Target, a putative nucleotidyltransferase from Streptococcus (possibly one domain of it): MLHHYLNTARTQMNKYLSGDKVKPKKYFYALRPILACRWIEKYHSIPPILFDDLVKELLPDEMKEHVSRLLDIKINSPEGMEIEPIKPIQDYILDNIQELDAYIQNVTEEKKEWETLNQFFLEELGHD

Starting antibody Fv, heavy and light variable domains: VH: QVQLQQSDAELVKPGASVKISCKASGYSFPGFYIHWVKQKPEQGLEWIGYIYSLNGGTKYNEKFKGKATLTADKSSSTAYMQLNSLTSEDSAVYFCKMTSGRYWGQGTTLTVSS VL: DIVMTQSQKFMSTSLGNRVSVTCKASQNIDDRLAWFQQKPGQSPKTLIYSASFRASGVPDRFTGSGSGTDFTLTINNVQSEDLAEYFCQQYYSNPLTFGGGTKLEIK

Co-folded model of the target and the binder:
């Protein structure tokens, strides 16, 4: 589940958010899966459906004003309107993709190390 | 703006211990990995380990187990690296950084001298 | 441990030229490679992550390529501010390891 959400965020970033102009709604398509990853990381449970619940629980205070302004832009803009990239939100998305990739990698390595140690114990017991 | 501010340079005697700090500002500290890196003059970079303060997890390069201890204080958004039983081989510049690689501390120079 | 080898310790070039810095991993690391730039007396700065993606704010004259074991950082249209040392780093497995560095001189 983590891997799926992270890949979704990465795809949105690469496909729609890396250019000189971006559609405001595409930011939410990256932010939601990032916050879903953060929920799973913290609570090990299914993330809430409502974006507001993710934001309230997981979005850093420093980012709340930026996301609120993004919401205002989205609501008050024609569908499909492009804007210049919002650097604080770009940076937050990119930084979280990198950190969550590291988290998933480290969790996977810990699992492999446990499996190797467990197999070693089983082999020692089975041979003896 | 995310920024990593490290503590000032240290001059210490062999056998002592030192604790280097790395204060994060900007994003919430607990959700990011803080890595520590050693750089000796005219030599490469060595990864010491990381701390992930959200769950308290640490990982160390085997070379630095017993030498370095990584801790964090969520309330002050500060990571710490303690180096024990100092020798001249520990003289180096030490950096903290986030995994994203966009944020490095300014470096803390440690000089171990008799 | 995964050994990262930068066989070119020093390179010299002229403004406007194209240079390539190479990095070889001792085993497959997929695309889990970053490139750093470090100027004298400064902290390293990340240029490239995931082998080919530029970090925010990095000029497009810096490009990364490769996967598996062989990686290249290419600097097109070299500028005077590109005078620095360049390091690769793998983050495929612990311990994280760095290449030995390549110092670029600009004449």

The site is largely helical and rich in acidic residues, most of it lying between target Lys87 and Glu113. Numbering is sequential along each chain, and binder residues are marked heavy or light. The structures here, and the binding effects judged from them, are computed rather than measured.

Q: Light Arg32, in CDR-L1, forms a salt bridge with target Asp101. Which way does affinity move on changing light arginine 32 to glycine?

A: Downward, in the prediction. The variant cannot be placed reliably on the target, so no particular contact can be blamed.

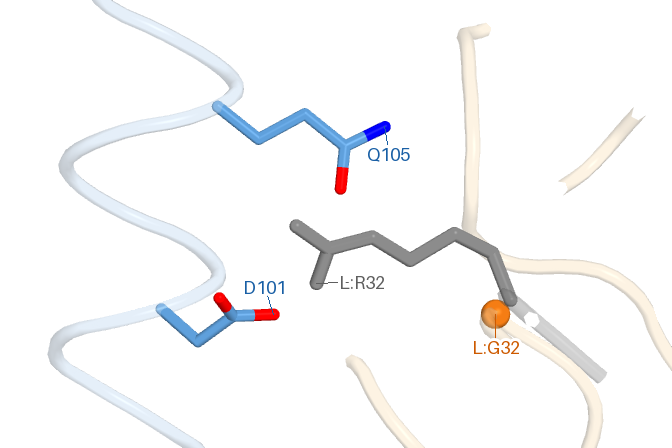
Light arginine 32 to glycine, overlaid on the earlier pose near target Asp101 and Gln105, with the old side chain gray, the new orange and target residues blue. Throughout, dashed lines are the polar contacts of just the one model drawn; the discussion ignores those that don't recur across predictions.

Q: Light Asn94, in CDR-L3, hydrogen-bonds to target Glu109. Does changing light asparagine 94 to proline gain or lose affinity?

A: It loses predicted affinity. Proline has no hydrogen-bond donor and makes no lasting contact. Light Tyr91 gains a bond to target Gln98, but the salt bridge from heavy Lys59 to target Glu113 disappears, suggesting a wider disturbance.

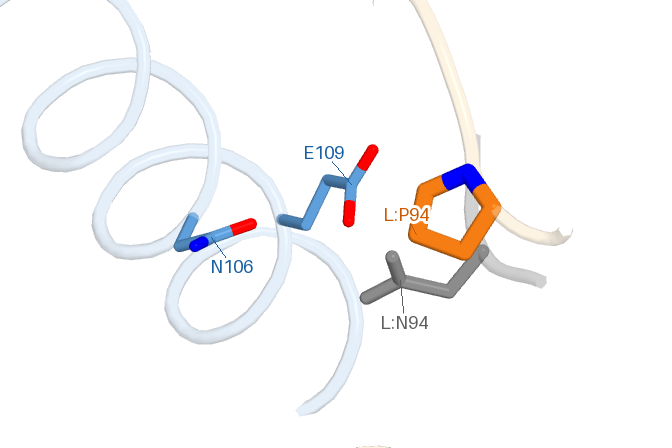
Light asparagine 94 to proline, near target Asn106 and Glu109.

Q: Heavy Gly57, in CDR-H2, has no consistent contact. Weaker or stronger: the binder with heavy glycine 57 to serine?

A: Stronger, as modelled. Serine hydrogen-bonds to target Glu110, its small hydroxyl side chain apparently well placed for that carboxylate. This variant becomes the running best.

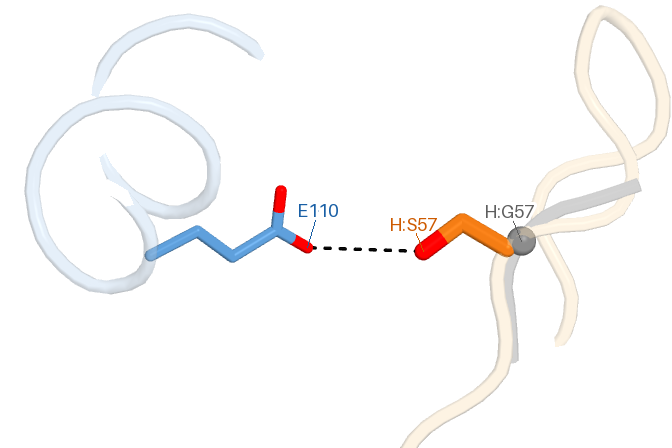
Heavy glycine 57 to serine, near target Glu110.

Q: Heavy Gly101, in CDR-H3, holds no stable contact with the target. Is the variant with heavy glycine 101 to proline predicted to be the better binder?

A: No, predicted comparable. Proline rests against target Gln98, and heavy Ser100 gains hydrogen bonds to target Asp95 and Glu99. These contacts bring no clear benefit, and the change is not kept.

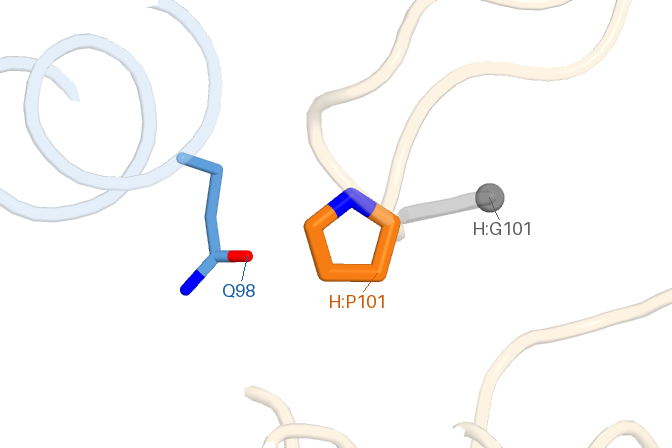
Heavy glycine 101 to proline, near target Gln98, with the old binder overlaid on the new pose.

Q: Heavy Ser57 hydrogen-bonds to target Glu110. What is changing heavy serine 57 to tyrosine likely to do to binding?

A: Likely diminish it, by the prediction. Tyrosine loses that bond and only grazes target Glu113. Its ring probably carries the hydroxyl too far out, so serine stays.

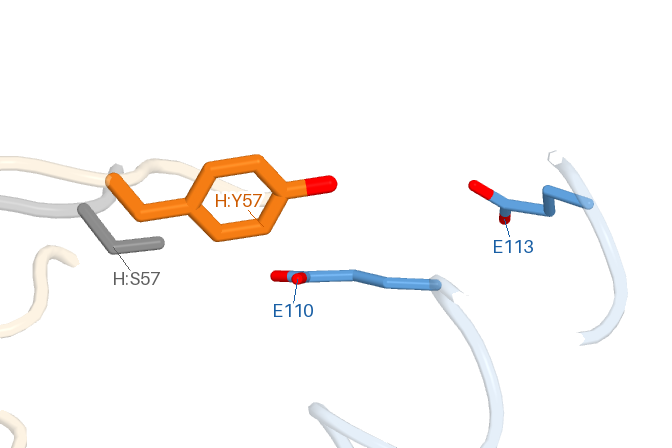
Heavy serine 57 to tyrosine, near target Glu110 and Glu113.

Q: Light Ser93, in CDR-L3, brushes target Gln105 and Glu109. Where does affinity go with light serine 93 to glycine?

A: Predicted affinity goes down. Even those faint contacts fade, though they hardly explain the result. Glycine may loosen a loop whose neighboring residues hydrogen-bond to the target.

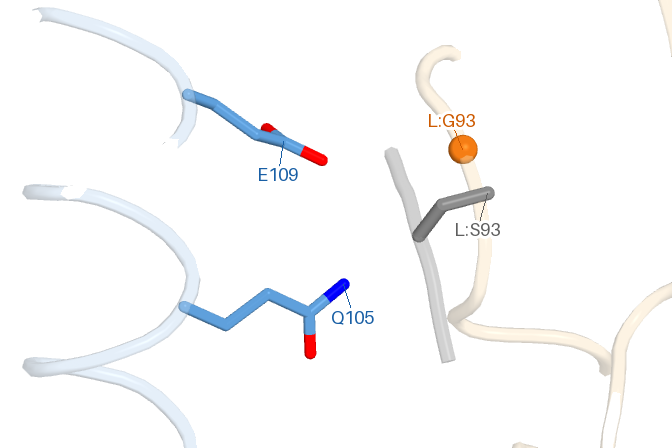
Light serine 93 to glycine, near target Gln105 and Glu109.

Q: Light Ser50, in CDR-L2, just reaches target Gln98. Does light serine 50 to glutamate gain or lose affinity against the running best?

A: Neither; computed affinity is conserved. Glutamate forms a salt bridge with target Arg10, and heavy Ser100 gains hydrogen bonds, but light Tyr49 leaves target Gln98 and heavy Tyr52 loses a bond to target Arg38. Gains and losses may cancel, and the change is dropped.

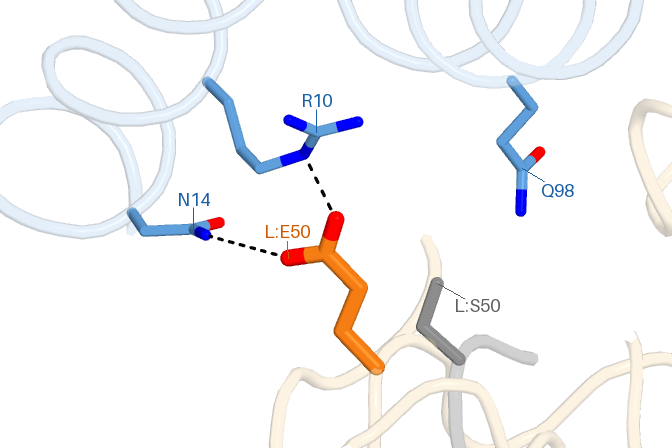
Light serine 50 to glutamate, near target Arg10, Asn14 and Gln98.

Q: Heavy Leu54, in CDR-H2, lies against target Glu41. Is the binder weaker or stronger with heavy leucine 54 to arginine?

A: Stronger, the prediction says. Arginine lies along target Glu41 and Lys42 and forms a salt bridge with Glu41, which seems to outweigh the like charges of target Arg38 and Lys42 nearby. Heavy Tyr27 also gains a backbone hydrogen bond to target Glu62. This becomes the running best.

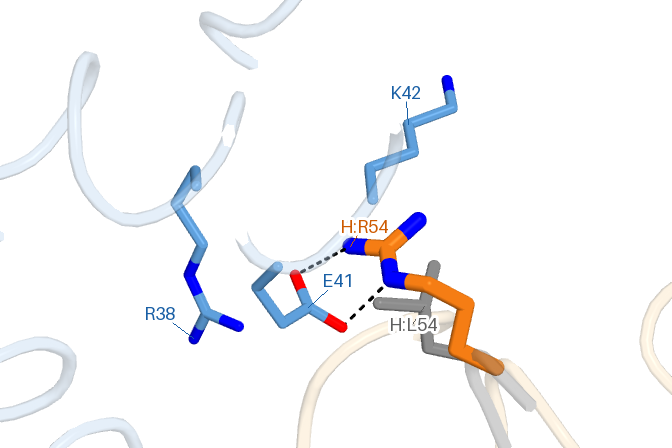
Heavy leucine 54 to arginine, near target Arg38, Glu41 and Lys42.

Q: Heavy Arg54 pairs with target Glu41, while light Ser56, in CDR-L2, hydrogen-bonds to target Lys87 and Asp91. Do heavy arginine 54 to histidine and light serine 56 to tryptophan together make a better binder?

A: No, predicted far worse. Histidine merely skims target Lys42, and tryptophan hardly meets serine's former partners. Losing polar contacts in both places probably hurts, but the blame cannot be divided.

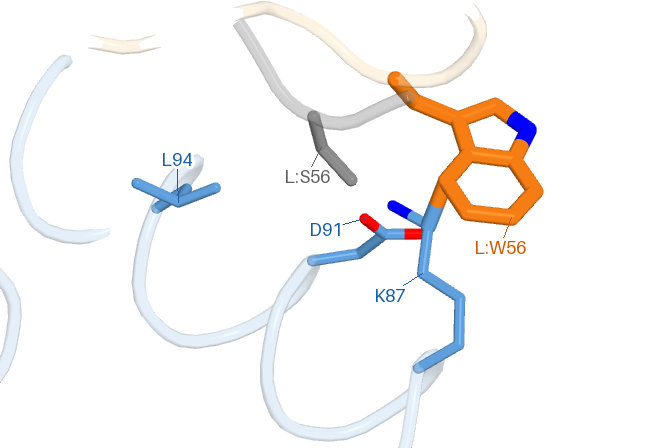
Light serine 56 to tryptophan, near target Lys87, Asp91 and Leu94.

Q: Heavy Tyr27, in CDR-H1, sits against target Pro60 and hydrogen-bonds to Glu62 and Asp95, while heavy Arg54 bridges to target Glu41. What are heavy tyrosine 27 to tryptophan and heavy arginine 54 to leucine likely to do together?

A: Likely diminish binding, as modelled. Tryptophan keeps only a glancing contact with target Glu62, and leucine meets Glu41 without a salt bridge. Leucine has already fared worse than arginine here, so tryptophan's own effect is uncertain.

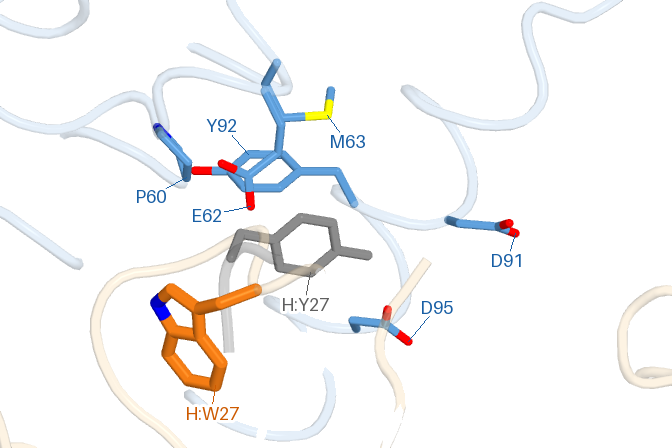
Heavy tyrosine 27 to tryptophan, near target Pro60, Glu62, Tyr92 and Asp95.

Q: Heavy Arg54 contacts target Glu41 and Lys42, close to Arg38. Which way does affinity move with heavy arginine 54 to aspartate?

A: Sharply downward, in the prediction. Aspartate finds no lasting partner. It is probably too short to use the basic neighbors, and may be repelled by Glu41. Arginine stays.

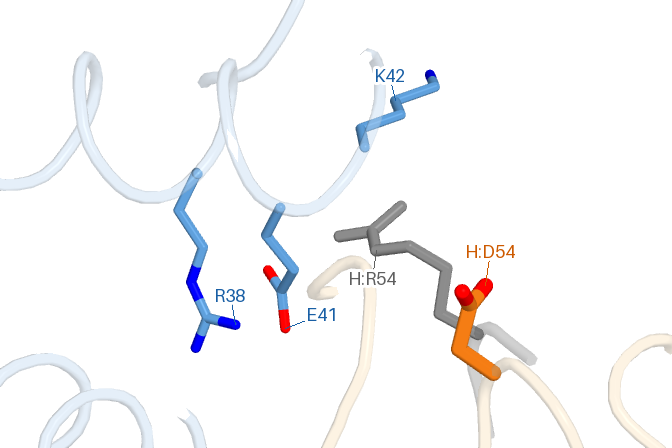
Heavy arginine 54 to aspartate, near target Arg38, Glu41 and Lys42.

Q: Light Arg32 still pairs with target Asp101. Does light arginine 32 to serine gain or lose affinity?

A: Neither; predicted affinity holds about level. Serine makes no regular contact, so the salt bridge appears dispensable, at least with this replacement. The running best keeps arginine.

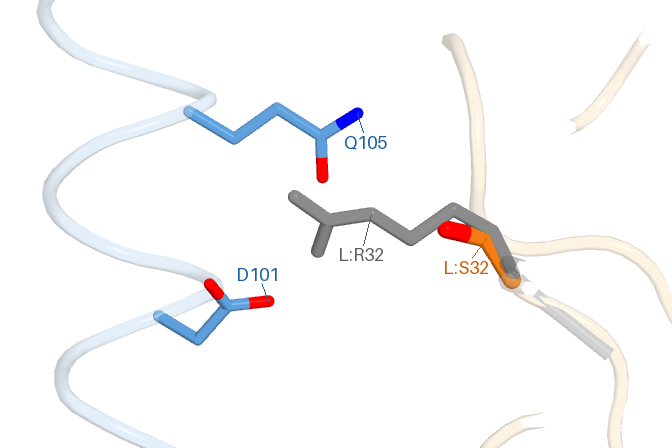
Light arginine 32 to serine, near target Asp101 and Gln105.

Q: In CDR-H3, heavy Met98 grazes target Glu99 and heavy Gly101 has no settled contact. Weaker or stronger: heavy methionine 98 to histidine with heavy glycine 101 to proline?

A: Stronger, as computed. Histidine still only grazes Glu99, while proline rests on target Gln98. Heavy Ser100 gains a hydrogen bond to target Asp95, though heavy Thr99 and Tyr50 lose bonds. Proline alone was neutral in an earlier design, so the pair may shape the loop together. Both changes enter the running best.

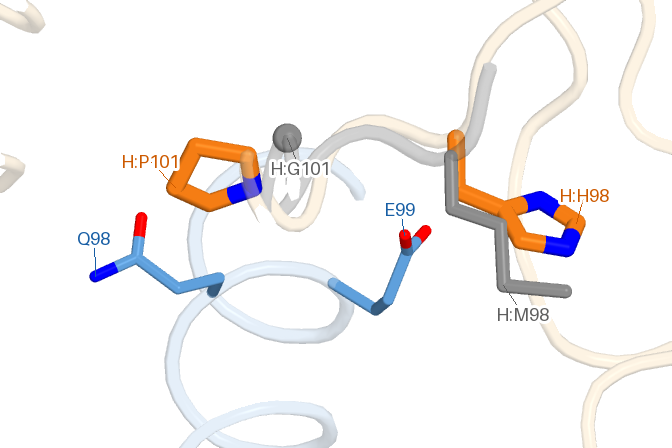
Heavy methionine 98 to histidine and glycine 101 to proline, near target Gln98 and Glu99.

Q: Light Arg32 retains its salt bridge to target Asp101. Is the variant with light arginine 32 to alanine the better binder?

A: No, predicted far worse. Alanine holds no contact, light Phe53 meets target Met13 and Leu94, and heavy Tyr27 loses contacts, suggesting a shifted pose. Since serine was tolerated, the missing bridge alone does not explain this.

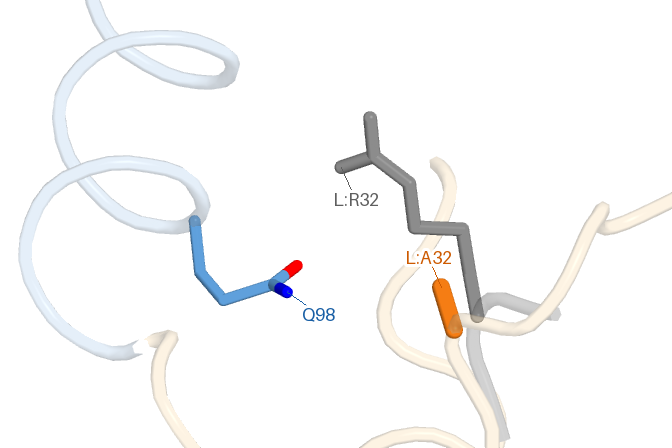
Light arginine 32 to alanine, near target Gln98, with the old binder overlaid on the new pose.

Q: Heavy Tyr33, in CDR-H1, lies against target Ala102, Tyr103 and Asn106, hydrogen-bonding to Asn106 and, through its backbone, Glu99. What is heavy tyrosine 33 to arginine likely to do?

A: Likely diminish binding greatly, by the prediction. Arginine keeps the backbone bond and adds a salt bridge to Glu99, but leaves Tyr103 and Asn106. A charge apparently cannot replace the ring's fit along this helix, so tyrosine stays.

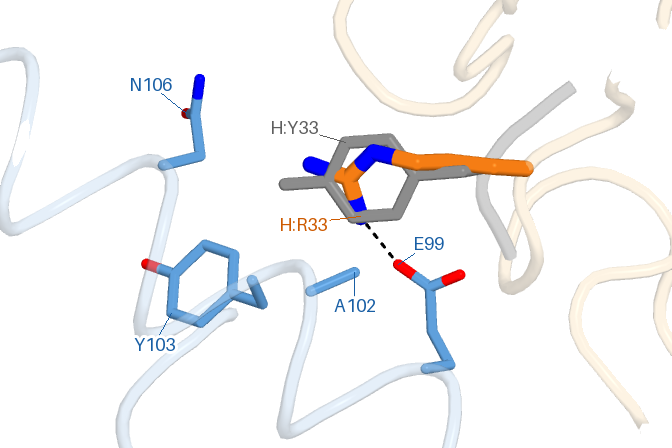
Heavy tyrosine 33 to arginine, near target Glu99, Ala102, Tyr103 and Asn106.

The overall best carries heavy Arg54, Ser57, His98 and Pro101. It has a confidently modelled interface and is predicted to bind far better than the start.

Its sequence: VH: QVQLQQSDAELVKPGASVKISCKASGYSFPGFYIHWVKQKPEQGLEWIGYIYSRNGSTKYNEKFKGKATLTADKSSSTAYMQLNSLTSEDSAVYFCKHTSPRYWGQGTTLTVSS VL: DIVMTQSQKFMSTSLGNRVSVTCKASQNIDDRLAWFQQKPGQSPKTLIYSASFRASGVPDRFTGSGSGTDFTLTINNVQSEDLAEYFCQQYYSNPLTFGGGTKLEIK

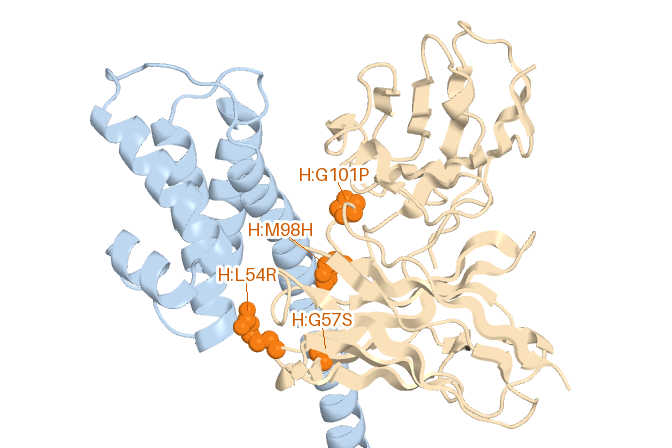
The final complex, target pale blue and binder pale orange, with side chains that differ from the start as orange spheres.

For this target, the predictions favor tyrosine at heavy 33 against target Ala102, Tyr103 and Asn106, a long positive side chain at heavy 54 for target Glu41, and a small hydroxyl at heavy 57 for target Glu110. In CDR-H3 they favor His98 with Pro101, beside heavy Arg102, whose salt bridges to target Asp91 and Asp95 are present at start and finish but untested.

They also favor keeping light Ser93 and the hydrogen-bonding light Asn94, with arginine or serine at light 32. Heavy Tyr27 and light Ser56 seem worth retaining, though each is altered only alongside another change. They disfavor aspartate at heavy 54, a bulky ring at heavy 57, glycine or alanine at light 32, and trading the ring at heavy 33 for a salt bridge.